# Shaping a nanobody interface against RsfS

The starting design is a nanobody whose three CDR loops sit against the ribosomal silencing factor RsfS from *Porphyromonas*. All structures and outcomes here are computed predictions, with nothing measured in a laboratory. Numbering runs sequentially along each chain and follows no antibody scheme.

Target sequence: MTTSTTTHERTEALVHSIVEGLRAKKGHAITILDLHRLHDRPTDYMIIAESNSPTGISTLEESVREVVEEQAGERPIRVHKGSGEWIAMDYVDAMVHLFTPELRTFYHLEQMWEDADMTRLEDEA

Starting nanobody: QVQLQESGGGLVQAGGSLRLSCAASGRSFSIYNMGWFRQAPGKEREFVATVSWLSGRTVYADFVKGRFTLSRDNAKNMVYLQMNSLKPEDTAVYYCGAANPLYSMRSVEYVDYWGQGTQVTVSS

Structure prediction before any mutation:
Amino acid sequence: MTTSTTTHERTEALVHSIVEGLRAKKGHAITILDLHRLHDRPTDYMIIAESNSPTGISTLEESVREVVEEQAGERPIRVHKGSGEWIAMDYVDAMVHLFTPELRTFYHLEQMWEDADMTRLEDEA
Amino acid sequence: QVQLQESGGGLVQAGGSLRLSCAASGRSFSIYNMGWFRQAPGKEREFVATVSWLSGRTVYADFVKGRFTLSRDNAKNMVYLQMNSLKPEDTAVYYCGAANPLYSMRSVEYVDYWGQGTQVTVSS
Repeated sequence: MTTSTTTHERTEALVHSIVEGLRAKKGHAITILDLHRLHDRPTDYMIIAESNSPTGISTLEESVREVVEEQAGERPIRVHKGSGEWIAMDYVDAMVHLFTPELRTFYHLEQMWEDADMTRLEDEA
Repeated sequence: QVQLQESGGGLVQAGGSLRLSCAASGRSFSIYNMGWFRQAPGKEREFVATVSWLSGRTVYADFVKGRFTLSRDNAKNMVYLQMNSLKPEDTAVYYCGAANPLYSMRSVEYVDYWGQGTQVTVSS
């Protein structure tokens, strides 16, 4: 990190590192919600991704944790592991939600945050 | 691998305008900070303007002083630099760059991919 990095740039580097961690272990359907326009937002960004199994979800969580610490020097302040088909990671300025596809459809996060600015990333390989 | 191709350069009289375009191709273009940089003869390449991959926030070099506007169209994989009120000192080769988001948006040293450049010449 350079000494001229602003808080805003630090948050965007965090989100970039999260995405790299997800892609490193074949996370797919990666969606970024920018919550800055929302009045009562719980965080600045939500990053949502899928894996087809609870093992895949756990692998994504580990990859995100490792890549984000290596690249951005950040650790999550909290990780919530539900049924193994959903993990939430709280980085304060960003939150990561990892789902199996079935559970992602059930929670409808993109619809719940319809006023957010959404970016859908293309899947890799 | 991101490939970048600039266009829109040319000869223009002082006070005139030019619009530079950068066409990007390759994987993961959407997660790079995209920017314009310039290099005049005998000088080092310098930062002009960069737009965030995530928020769309822009930063400009001080010498721009409101004369240039940077924009980005991820759907078309395009980045644009609208240059108005051009001065002879703006004469340079202008490069599109895909900058590493882990570093400052003003950085030249951490640009991962460069285009071939487009010449802008501003006559008095």

The site centres on a target helix carrying H8, E9, E12, V15 and H16. In CDR2, W53 and L54 cover a nonpolar patch around the target's V15 and I32, while the binder's S52 and S55 hydrogen-bond to target E12. CDR1 reaches the target's H16, L121 and E124, and CDR3 meets its T2, E9, H16 and Q71. Each round is compared with the working design, the best sequence so far.

## Round 1: L102Y

L102, in CDR3, rests against the target's Q71. With tyrosine here, predicted binding is weaker, and leucine stays. The variant cannot be placed reliably on the target, so its contacts offer no explanation.

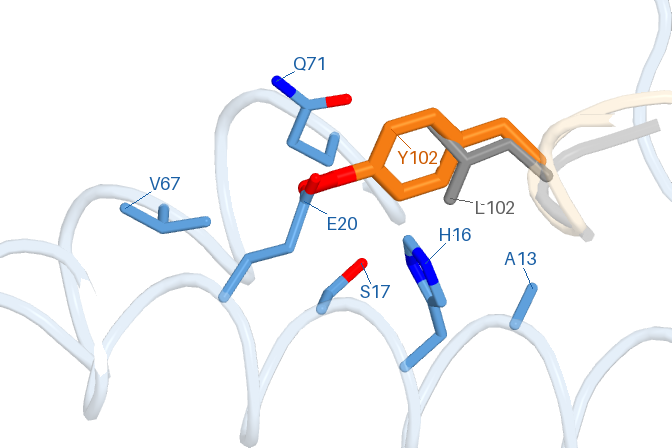
L102Y, with the old side chain in gray, the new one in orange and target residues, including H16, E20 and Q71, in blue. Dashes in these pictures mark polar contacts in a single prediction; the text follows the consensus of the predictions, so the two can differ.

## Round 2: S52Y

The hydroxyl of S52, in CDR2, hydrogen-bonds to target E12. The replacement is predicted to weaken binding and is dropped. Its geometry is uncertain, but a bulky ring probably cannot put a hydroxyl where serine does.

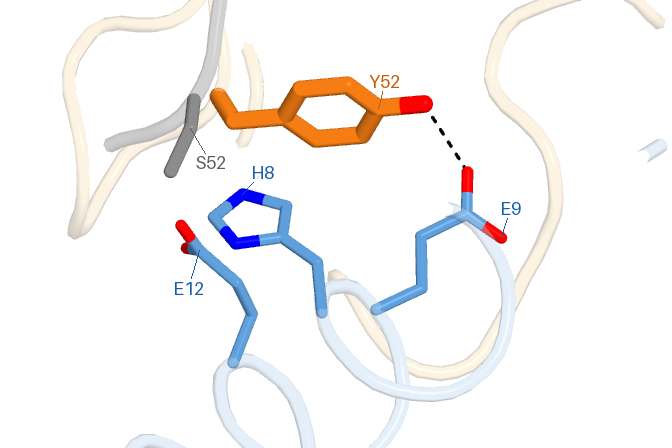
S52Y beside target H8, E9 and E12.

## Round 3: W53F

W53 of CDR2 lies across the target's V15, H16 and I32. Predicted affinity falls with phenylalanine, so tryptophan remains. No dependable pose emerges, though the smaller ring plausibly covers less of this patch.

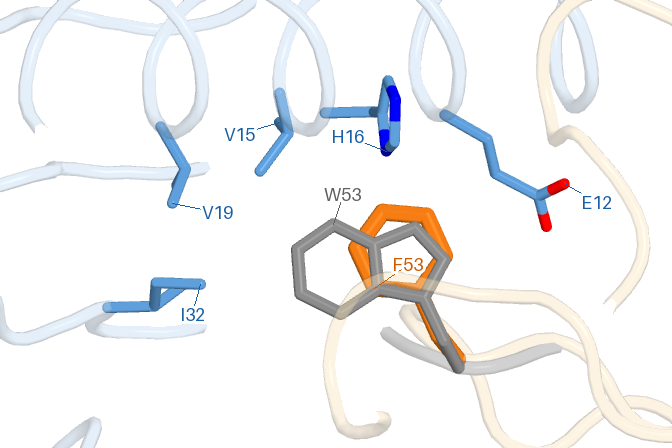
W53F with target V15, H16 and I32.

## Round 4: W53T+P101R

Both W53 and CDR3's P101 touch target H16, and the tryptophan also covers V15 and I32. The double variant is expected to be a weaker binder and is discarded. Its placement is unresolved. Lost nonpolar surface or a looser CDR3 could be responsible, but the two effects cannot be separated.

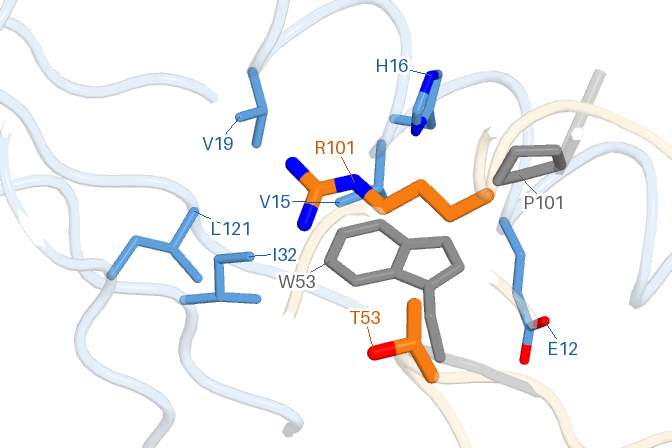
W53T+P101R laid onto the earlier design's pose, near target V15, H16 and I32.

## Round 5: L54R

L54, in CDR2, nestles among the target's E12, V15, I32 and Y45. Arginine is predicted to weaken binding, and leucine is retained. The new contacts are unclear, but burying a charge in this largely nonpolar spot is probably costly, even beside a glutamate.

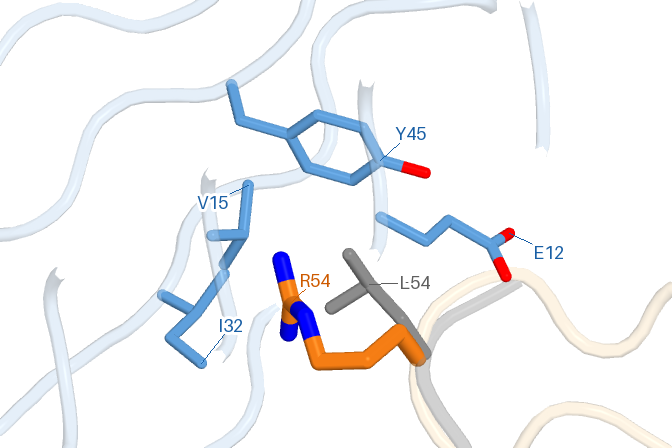
L54R overlaid on the earlier design's pose, among target E12, V15, I32 and Y45.

## Round 6: I31V+R57G

I31 of CDR1 touches target H16 and L121, with a backbone hydrogen bond to the histidine, while R57 of CDR2 leans on target H8. Predicted binding is weaker, and neither replacement is kept. The model finds no trustworthy arrangement. Both side chains shrink, so either might give up useful contact.

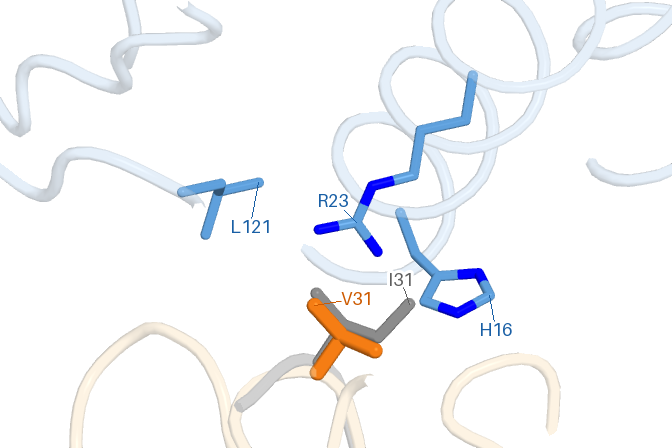
I31V near target H16, R23 and L121.

## Round 7: S28Y

In CDR1, S28 hydrogen-bonds to E124 near the end of the target chain. With tyrosine, predicted affinity falls, so serine stays. The modelled complex is too uncertain to show why.

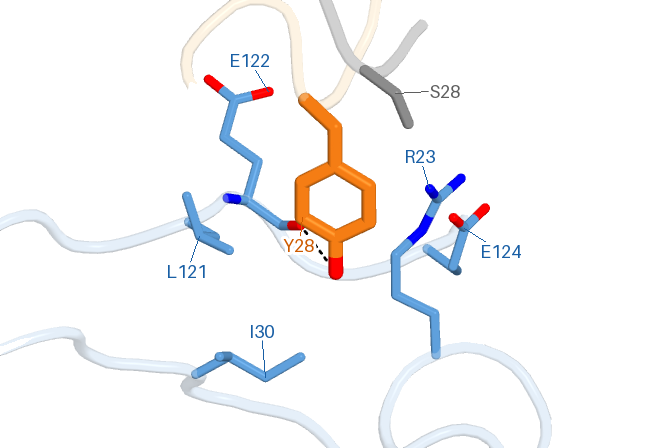
S28Y with target R23, L121 and E124.

## Round 8: R57K

This replacement exchanges the arginine against target H8 for another long, positive side chain. Predicted binding is essentially unchanged, and the working design keeps arginine. Lysine's contacts cannot be assigned with confidence, but the result suggests that arginine's guanidinium group offers nothing special here.

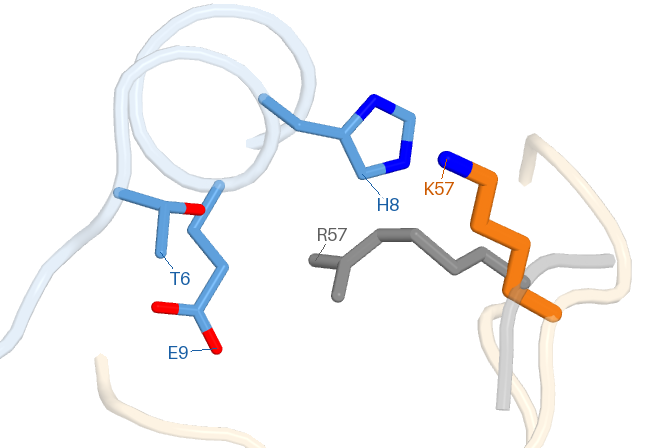
R57K beside target T6, H8 and E9.

## Round 9: L102R

The CDR3 leucine that meets target Q71 now becomes arginine. Predicted affinity rises sharply, and L102R enters the working design.

R102 still lies against target Q71, so the contacts alone do not explain so large a gain. One possibility is that arginine suits a polar edge of the site: its methylene groups can preserve packing while its charged tip stays hydrated, a combination that neither leucine nor tyrosine offers.

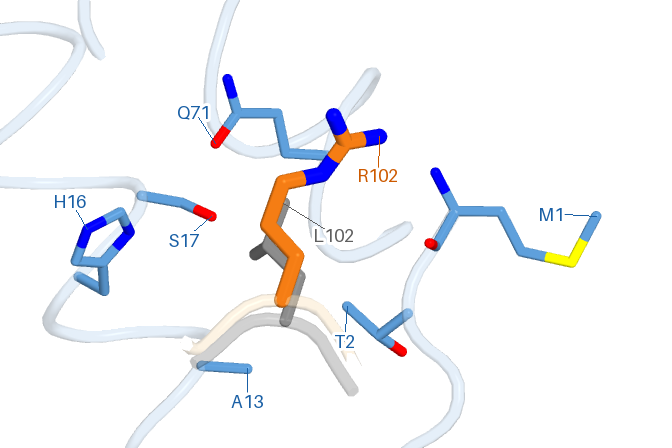
L102R with target A13, H16, S17 and Q71.

## Round 10: R102V+S104N

In CDR3, R102 contacts target Q71 and S104 contacts target T3. Together the replacements are predicted to weaken binding, and both are set aside.

V102 and N104 keep the same partners. Elsewhere, the binder's I31 regains a backbone hydrogen bond to target H16 and its R106 forms a salt bridge with target E9, while its M105 loses contact with that glutamate. Removing the arginine is a plausible cause, given round 9, although S104N may contribute.

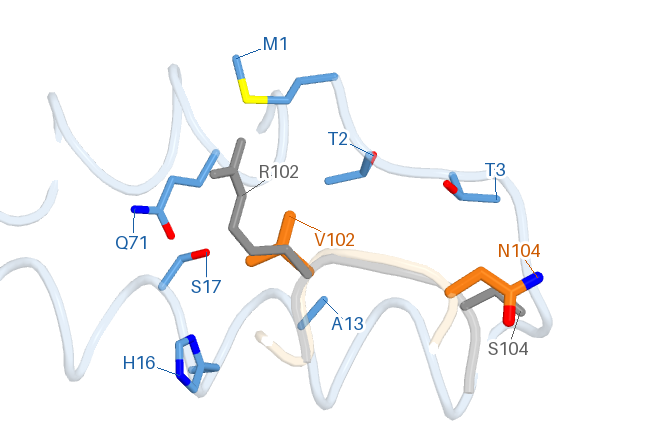
R102V+S104N near target T3 and Q71.

## Round 11: I31G+L54F

The binder's I31 sits against target H16 and L121, and its L54 against target E12, V15, I32 and Y45. This variant is expected to be a much weaker binder and is not carried forward. It has no well-defined position on the target. Glycine removes a side chain and phenylalanine may crowd the space that leucine fills, so either could be at fault.

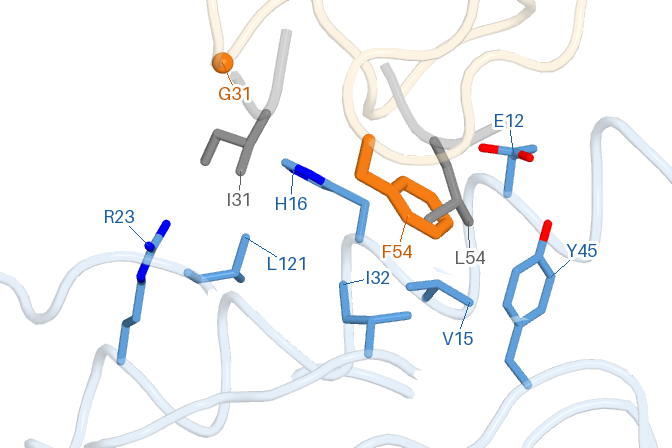
I31G+L54F with target V15, H16, I32, Y45 and L121.

## Round 12: R57L

In the working design, R57 only grazes the target's T6, H8, E9 and E12. Leucine is predicted to strengthen binding, so R57L joins L102R.

L57 settles against target H8. The binder's S55 gains a hydrogen bond to that histidine and a backbone hydrogen bond to target E12, and its I31 recovers the backbone bond to target H16. Since lysine makes little difference, a shorter, uncharged side chain may be what lets CDR2 sit closer to the helix.

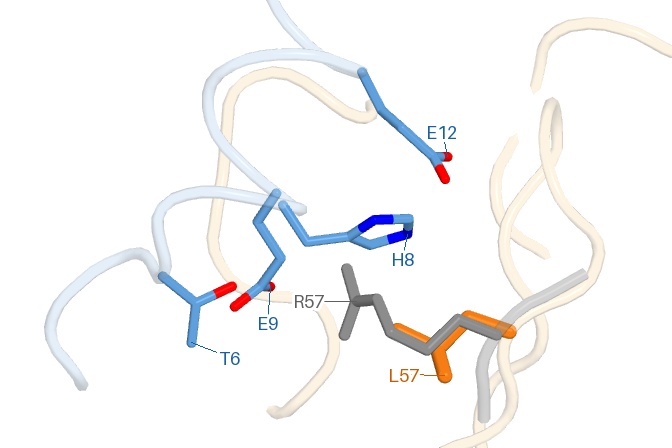
R57L beside target T6, H8, E9 and E12.

## Round 13: N100Y+M105Y

Within CDR3, N100 lightly brushes target H16, while M105 lies along target E9 and hydrogen-bonds to it through the backbone. Predicted affinity falls steeply, leaving the working design as it is.

Y100 contacts target H16 and Y105 contacts target E9. However, the binder's R102 leaves target Q71, and its S28 loses hydrogen bonds to target R23 and E124. Changes in two loops suggest that one or both rings shift the whole nanobody.

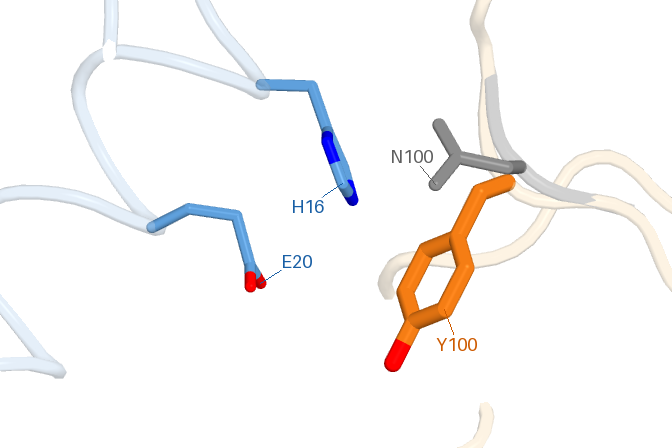
N100Y with target H16 and E20.

## Round 14: S52R

Arginine takes the place of the CDR2 serine at position 52, a hydrogen-bond partner of target E12. Predicted binding is much weaker, and serine is retained.

R52 forms salt bridges with the target's E9 and E12. Yet the binder's L57 comes away from target H8, and its M105 loses both packing and a backbone hydrogen bond with target E9. As with tyrosine in round 2, size is the likely problem: complementary charge may not repay the displacement of neighbours.

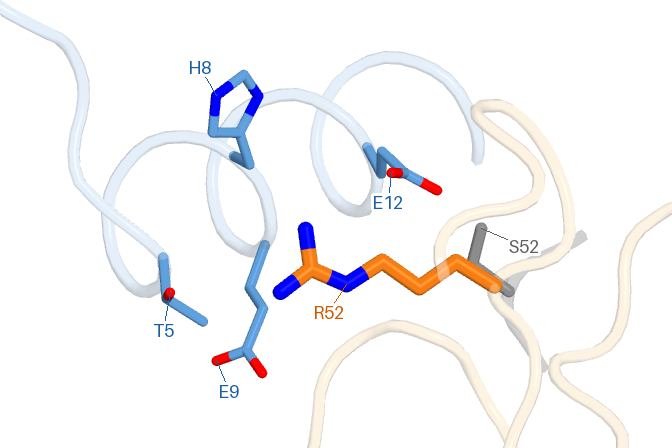
S52R near target H8, E9 and E12.

## Round 15: P101I

The ring of P101, in CDR3, presses against target H16. Isoleucine is predicted to weaken binding greatly, so proline stays. No reliable complex is available to inspect. Proline restricts the backbone and may hold the loop in shape, an idea that also fits the loss in round 4.

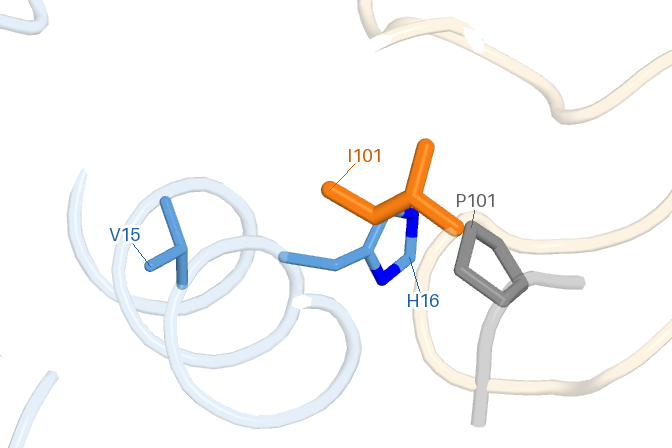
P101I laid onto the earlier design's pose, beside target V15 and H16.

## Round 16: R27I+I31L

In CDR1, R27 makes only glancing contact with target A125, while I31 touches target H16 and L121 and bonds to the histidine through its backbone. The variant is expected to be a stronger binder, and both replacements are adopted.

I27 has no consistent partner. L31 keeps the backbone bond and now packs against target R23 and L121. The binder also gains hydrogen bonds from W53 to the backbone of target E12 and from N100 to target E20, and its L57 meets target E9. In exchange, its S28 loses hydrogen bonds to target R23 and E124, and its S55 loses one to target H8. The nanobody may be seated better along the helix, though neither replacement can be credited alone.

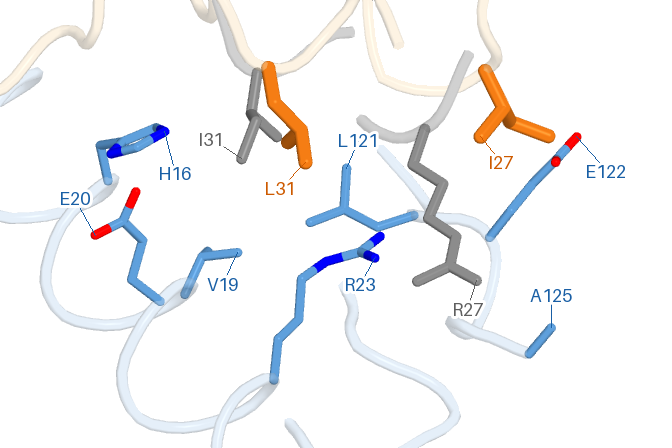
R27I+I31L with target H16, R23, L121 and A125.

## The resulting design

The best design carries R27I+I31L+R57L+L102R. It is expected to be a much stronger binder than the starting nanobody, and its interface is modelled with confidence.

Final nanobody: QVQLQESGGGLVQAGGSLRLSCAASGISFSLYNMGWFRQAPGKEREFVATVSWLSGLTVYADFVKGRFTLSRDNAKNMVYLQMNSLKPEDTAVYYCGAANPRYSMRSVEYVDYWGQGTQVTVSS

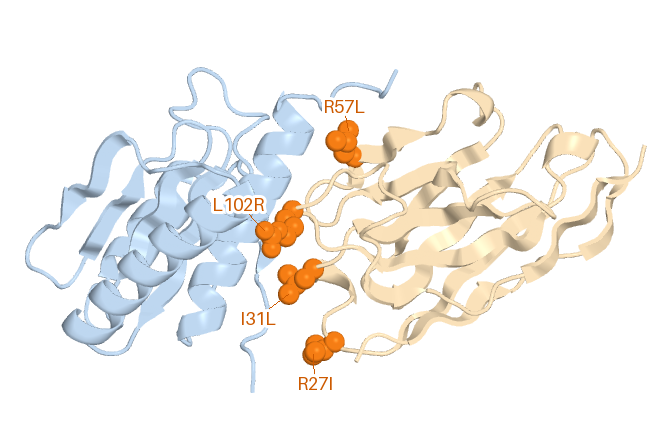
The final complex, with the target in pale blue, the binder in pale orange and side chains that differ from the start as orange spheres.

## What RsfS wants from a binder

The predictions favor a nonpolar core in CDR2, with tryptophan at 53 and leucine at 54 covering the target's V15, H16, I32 and Y45. Beside them, small serines at 52 and 55 hydrogen-bond to target E12, and leucine suits position 57 better than a long, positive side chain.

In CDR3, they favor proline at 101 against target H16 and arginine at 102 against target Q71. The binder's N100 bonds to target E20, while its M105 and R106 engage target E9. In CDR1, leucine at 31, against target R23 and L121, is favored together with isoleucine at 27.

The changes to avoid, by these predictions, are bulk at binder position 52, a smaller ring at 53, a positive charge at 54, loss of proline at 101, and tyrosine at 28, at 102, or at 100 and 105 together. Even an attractive new salt bridge can accompany weaker predicted binding when neighbouring contacts are lost.